Biochemist: The target is a DUF370 domain-containing protein from Clostridium, possibly just one domain of it. The site mixes strand backbone, greasy side chains and scattered charges. How does a binder cover the nonpolar surface without leaving polar groups stranded?

The target sequence is: MSKFLNIGSDNYISVNKVVVITQPSSAPIKRIIQKTKGNELIDCTKGRKMLSVIFTKDNKVILSPVNKQTLNKRLECLKNKL

The starting design, an 88-residue minibinder, is: NKIKEININELVSILLKLESKGEVYVFDMDEVVERAKKKGISDKDIDKVADEVEKEYKKRGKKLSLASLFLALLALLEYLEEQEKENQ

Co-folded model of the target and the binder:
Amino acid sequence: MSKFLNIGSDNYISVNKVVVITQPSSAPIKRIIQKTKGNELIDCTKGRKMLSVIFTKDNKVILSPVNKQTLNKRLECLKNKL
Amino acid sequence: NKIKEININELVSILLKLESKGEVYVFDMDEVVERAKKKGISDKDIDKVADEVEKEYKKRGKKLSLASLFLALLALLEYLEEQEKENQ
């Protein structure tokens, strides 16, 4: 059964597509964001500050206004089956 | 040069294990970059390893994604750290 991660602004992504979550402030990540074609870049910030960047199995780059620490806590809640 | 002596098959095996776990990797990219700098890994070194990993993925019928490139950097750092232990 697929689980969905709330990535802010009423946007959800299937957890099994998410591979990497990191912050947008580092130079390598900024360069990747700048080079990403518009159809592969998904901006979910809705004008808010970009606080995390999500990389998926299908090669999408998703920009989120939710920080990586909060996203990690949400992931832990979704995985809490013990 | 440590990069020239990397066993690409071993590195790809580590990378495929990371991918198969289905886990989400949450990390601080500045910390990963700093670890690479301390080991003397240049941007050119990373590009070369990424090319070699991509070639191996293609042989196995797989495509290397952007996410997999980040995992490959983590796998490279782990590989080099293990080699340092074996040489002590």

Structural biologist: It lays a strand against target V19 and I21, reaches target S26 to I29 with its second helix, and sets its fourth helix over target F55. All structures and outcomes here are computed by a prediction model, so real binding may differ.

Biochemist: Start with F27Y and D28M together. Binder F27 rests on target V20 and T22 and makes backbone hydrogen bonds to I21 and T22, while binder D28 hydrogen-bonds to target Q23.

Structural biologist: The variant badly underperforms the starting design in silico. It has no reliable pose, so new contacts can't be read. Burying a hydroxyl or losing the carboxylate could each be costly.

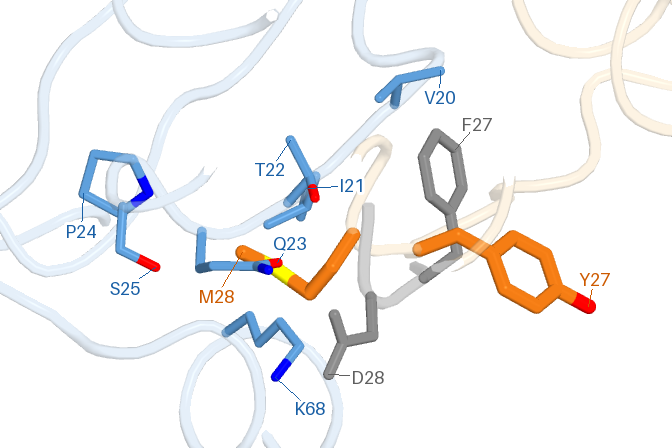
F27Y and D28M, laid onto the earlier pose near target V20, I21, T22 and Q23, with old side chains gray, new ones orange and target residues blue. Throughout, dashed lines are the polar contacts of just the one model drawn; the discussion ignores those that don't recur across predictions.

Biochemist: What about D30M? That aspartate, in the binder's second helix, lies against target S26.

Structural biologist: It is predicted to impair binding, and the docking becomes uncertain. Aspartate probably suits this serine-bearing loop because it can accept hydrogen bonds far better than methionine.

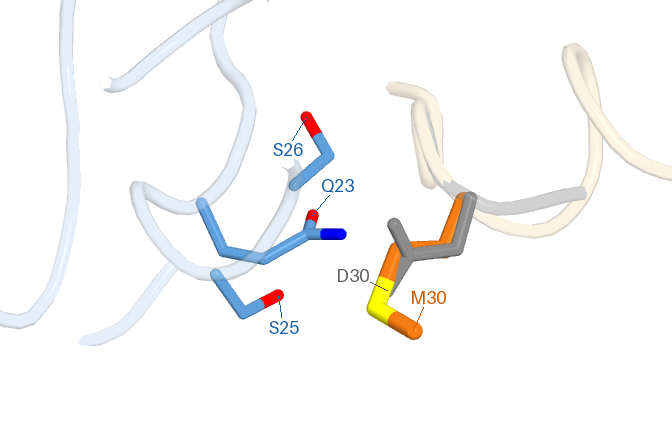
D30M beside target Q23, S25 and S26.

Biochemist: V24S changes a binder loop residue that nestles among target V18, I21 and L75.

Structural biologist: Predicted binding is reduced, with no trustworthy placement. Serine is smaller and polar, so it likely covers that hydrophobic patch poorly.

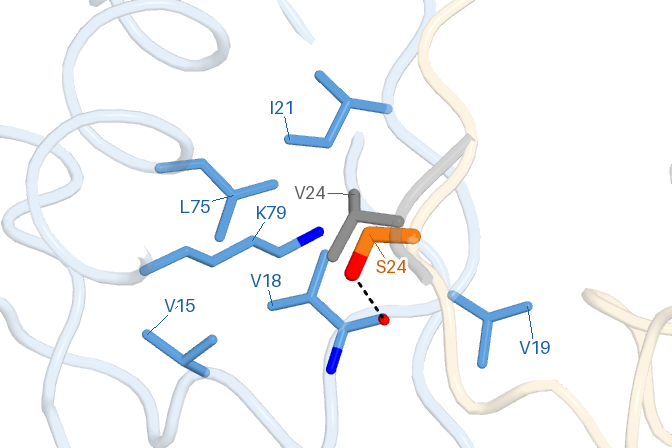
V24S near target V18, I21 and L75.

Biochemist: And D28W alone, replacing the loop aspartate that bonds to target Q23?

Structural biologist: By the model, it is much less likely to bind. No pose is convincing, but I suspect a bulky indole is a poor substitute for a small carboxylate beside target Q23 and K68.

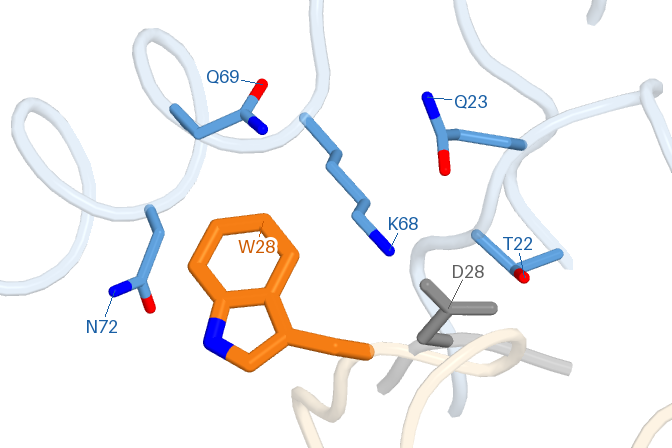
D28W with target T22, Q23, K68 and N72.

Biochemist: Y25D is on the binder's strand, where tyrosine pairs with target V19 and I21 through its backbone.

Structural biologist: Predicted binding falls sharply, and the model can't settle on an arrangement. Backbone contacts alone don't explain that. Tyrosine may support the binder's local fold, and aspartate is generally a poor strand former.

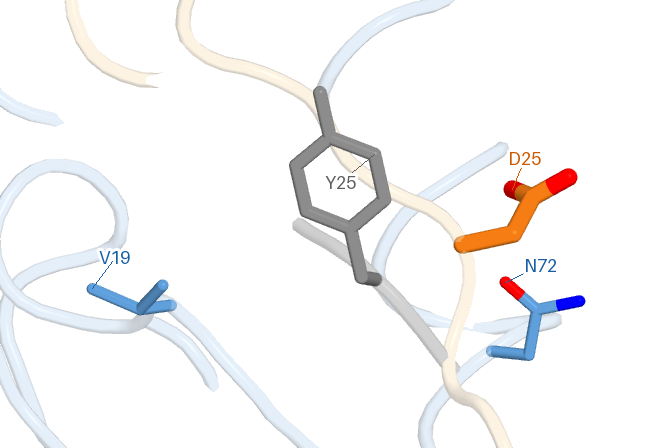
Y25D, laid onto the earlier pose, near target V19 and N72.

Biochemist: In the binder's fourth helix, L66 touches target N59 and hydrogen-bonds to it through the backbone. What does L66K do?

Structural biologist: It is predicted to improve binding and becomes the best design so far. Lysine keeps the backbone bond, lies along target I32, T36, F55 and V61, and forms a salt bridge with E40. Binder S65 now touches target N59. Lysine seems to fit because its hydrocarbon stem covers nonpolar surface while its charged tip reaches an acid.

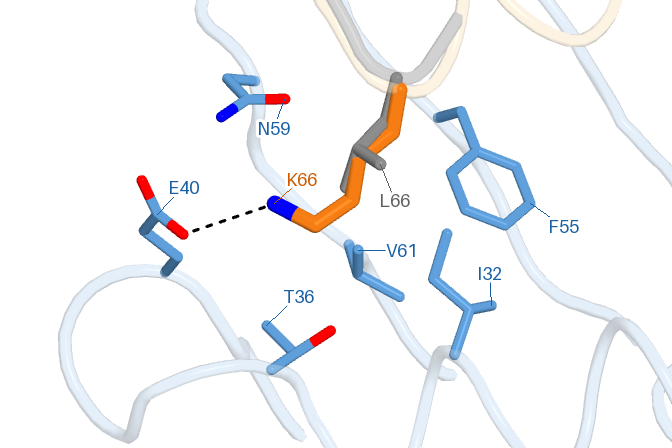
L66K among target I32, T36, E40, F55, N59 and V61.

Biochemist: With K66 in place, try M29L and A67P. Binder M29 contacts target S26, P28 and I29, with backbone bonds to T22 and Q23. Binder A67 sits on target V19 and F55.

Structural biologist: The pair heavily underperforms the best design so far in silico and yields no dependable complex. Proline could distort the helix, or branched leucine could fit worse than methionine; their effects can't be separated.

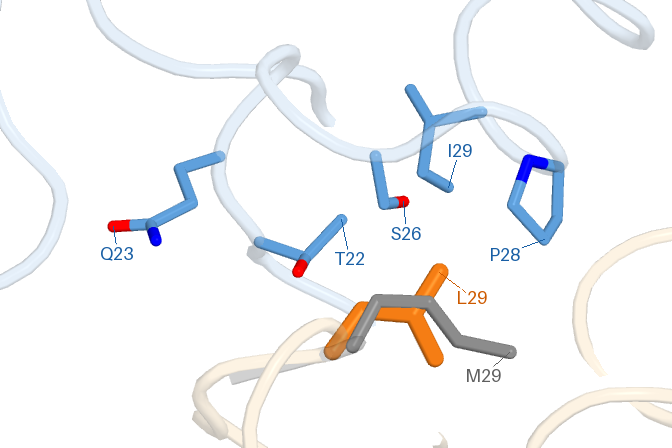
M29L near target T22, Q23, S26, P28 and I29.

Biochemist: Suppose F27Y is paired with D28A. Again that changes the ring on target V20 and T22 and the aspartate bonded to Q23.

Structural biologist: Predicted binding is greatly reduced. Tyrosine keeps the backbone bonds but loses the packing, and alanine only grazes target T22, Q23 and K68. Binder F70 shifts from target I32 toward V20 and T22, and binder D30 gains a bond to target S25, while binder M29 and A67 lose their hold on target Q23 and F55, respectively. Either mutation could drive this rearrangement.

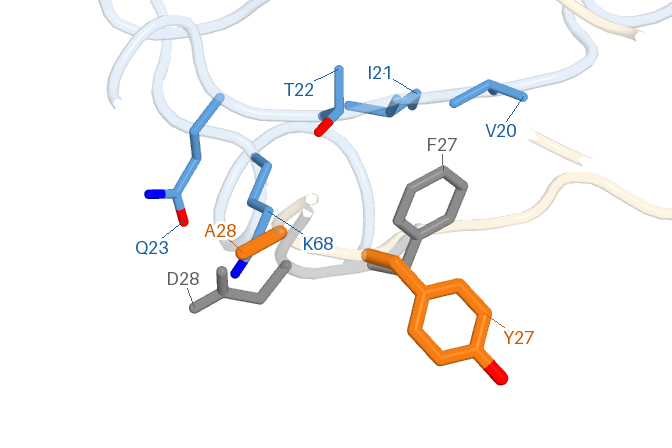
F27Y and D28A against target V20, I21, T22, Q23 and K68.

Biochemist: Next is F70M, in the binder's fourth helix. The ring covers target I29, I32 and F55.

Structural biologist: This variant outperforms in silico and is now the best design so far, carrying K66 and M70. Methionine touches target V20, I29 and F55. Binder D30 bonds to target S25 and binder D28 leans on target Q23, although the binder's F27, M29 and S65 each give up a contact. A flexible chain may settle into this hydrophobic surface more easily than a rigid ring.

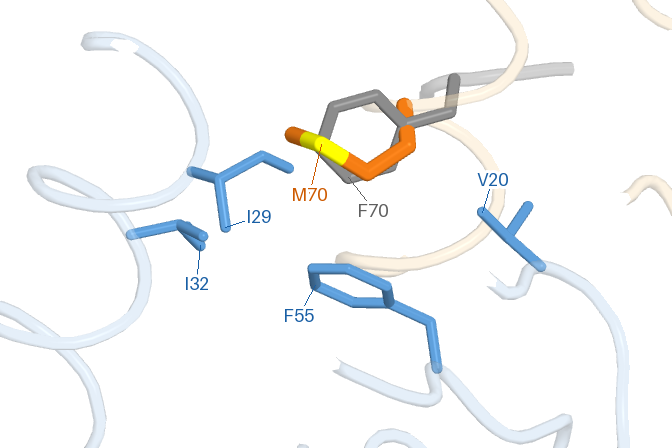
F70M with target V20, I29, I32 and F55.

Biochemist: How does K66Q fare? In this design the lysine runs along target I32, T36 and F55, pairs with E40 and bonds to N59 through its backbone.

Structural biologist: It is predicted to impair binding severely. Glutamine retains only the F55 contact and the backbone bond. Since leucine also does worse than lysine here, reach and positive charge together probably matter.

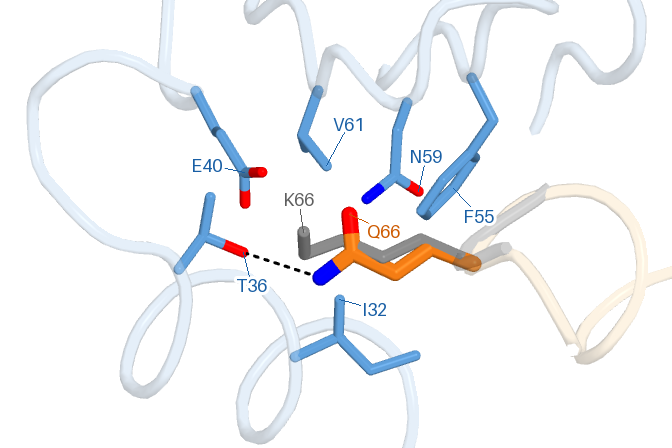
K66Q near target I32, T36, E40, F55 and N59.

Biochemist: V24M puts a longer hydrophobic side chain where binder V24 meets target V18, I21 and L75.

Structural biologist: The model rates it less likely to bind. Methionine keeps V18 and L75 but misses I21. Binder L71 also comes off target V19, though binder D30 gains a bond to the target's S26 backbone. Taken with serine, this suggests the patch prefers valine's compact shape as well as its hydrophobicity.

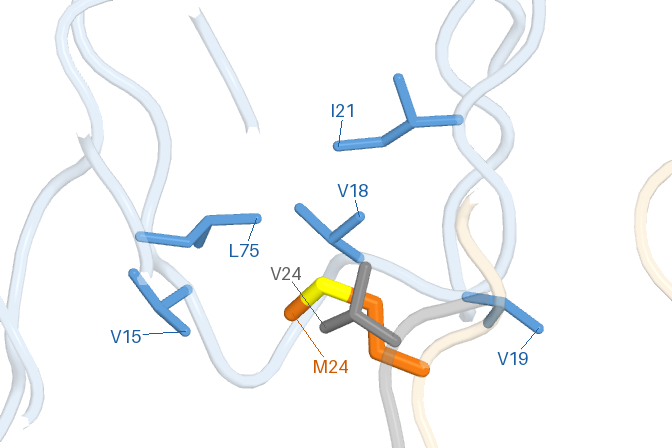
V24M beside target V18, V19, I21 and L75.

Biochemist: Then V24R with A67L? The binder's valine occupies that same patch, and its alanine contacts target V19 and F55.

Structural biologist: Predicted binding drops steeply, and no pose is credible. Arginine would bring charge to a greasy spot, and leucine might crowd alanine's space. Either could be responsible.

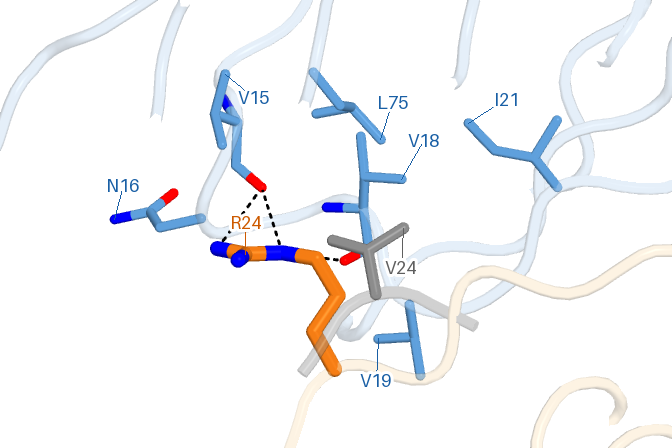
V24R near target V15, V18, I21 and L75.

Biochemist: Consider D28L. At this stage the binder's aspartate rests against target Q23.

Structural biologist: It underperforms by a wide margin in silico. Yet leucine touches both target Q23 and K68, and binder M29 gains contact with target P28, so added contact is no guarantee. Every nonpolar replacement at 28, alone or paired, fares badly, hinting that aspartate suits these polar neighbours or shapes the binder's loop.

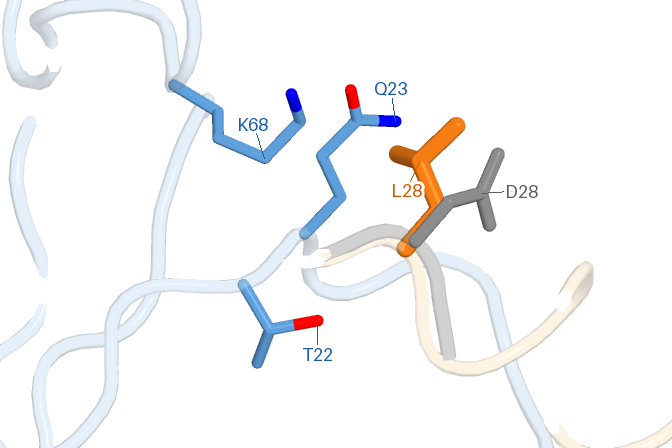
D28L with target T22, Q23 and K68.

Biochemist: What of Y25V with L69F? Binder Y25 makes the backbone bonds to target V19 and I21, and binder L69, in the fourth helix, just brushes target I32.

Structural biologist: Together they are much less likely to bind, by the model. Valine preserves the backbone bonds, and phenylalanine still hardly reaches I32. Binder D30 gains a bond to the target's S26 backbone, but binder D28 leaves target Q23 and binder L71 leaves target V19. Valine favors strands, so if position 25 is responsible, strand preference isn't enough. L69F could also contribute.

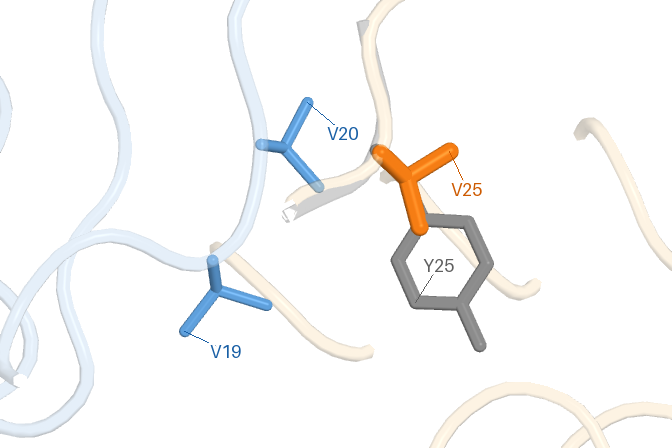
Y25V near target V19 and V20.

Biochemist: I3V and E23K both lie in binder loops. I3 has no lasting contact with the target, and E23 only skims target V18 and V19.

Structural biologist: Predicted binding is improved, and both mutations join the best design so far. V3 still makes no steady contact, and K23 scarcely meets target V19. Elsewhere, binder D43 forms a salt bridge with target R31, and binder D30 bonds to the target's S26 backbone. The mutated residues' own contacts don't explain the gain, and neither can be credited alone.

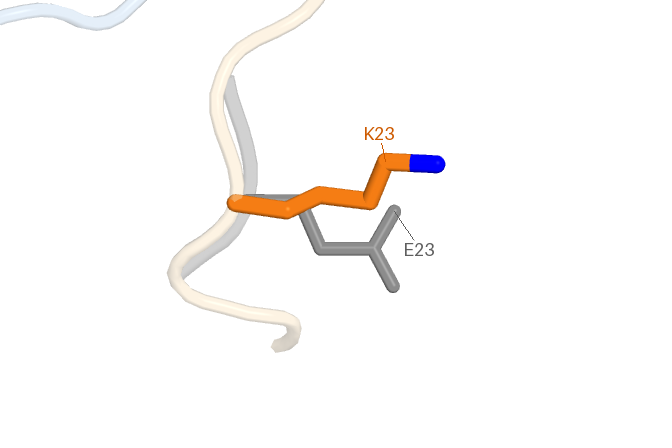
E23K, with no target residue close enough to be drawn.

Biochemist: And V26F? That valine on the binder's strand fits against target I21, K68 and N72.

Structural biologist: It is predicted to weaken binding greatly. The ring keeps those neighbours and adds target L71 and L75, but binder D28 loses target Q23, and the salt bridge from binder D43 to target R31 disappears. The extra bulk may push the binder out of position.

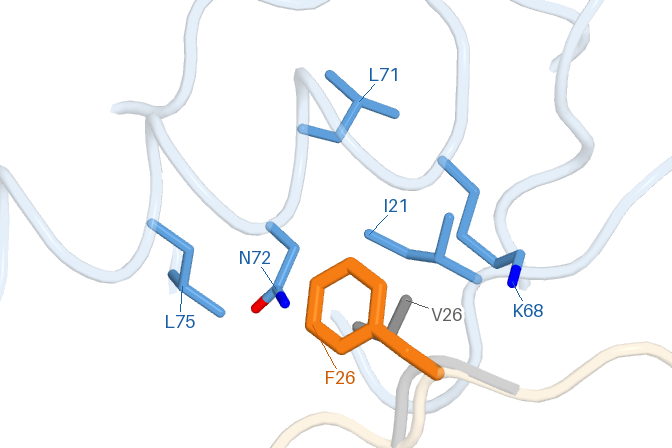
V26F among target I21, K68, L71, N72 and L75.

Biochemist: Which design is best overall?

Structural biologist: The one carrying I3V, E23K, L66K and F70M. It far outperforms the starting design in silico, with a confidently predicted interface.

Its sequence is: NKVKEININELVSILLKLESKGKVYVFDMDEVVERAKKKGISDKDIDKVADEVEKEYKKRGKKLSKASLMLALLALLEYLEEQEKENQ

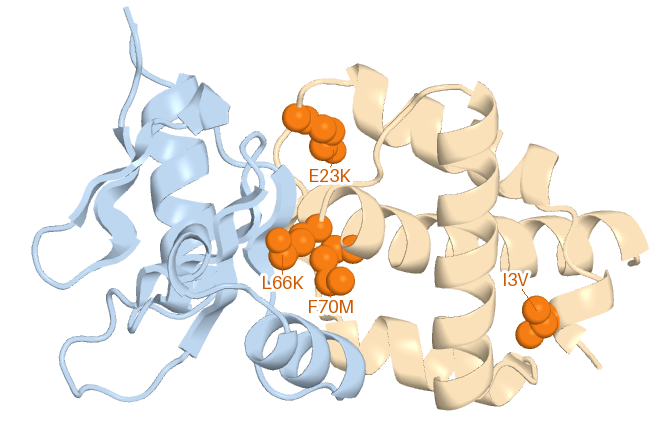
The whole final complex, with the target pale blue, the binder pale orange and side chains that differ from the start as orange spheres.

Biochemist: So what does this target want from a binder?

Structural biologist: The predictions favor backbone pairing from binder Y25 and F27 to target V19 and I21, with compact valines at binder 24 and 26. They favor aspartates at binder 28 and 30, facing target Q23, S25 and S26. In the fourth helix, they favor lysine at 66, reaching across nonpolar surface to target E40, and flexible methionine at 70, over target V20, I29, I32 and F55.

Binder M29, A67 and L71 add hydrophobic cover, and binder D43 and D47 pair with target R31, though none of these is changed on its own. The model argues against enlarging either valine, making 24 polar, putting aspartate at 25, swapping the aspartates at 28 and 30 for greasy side chains, or removing the long, positively charged side chain at 66.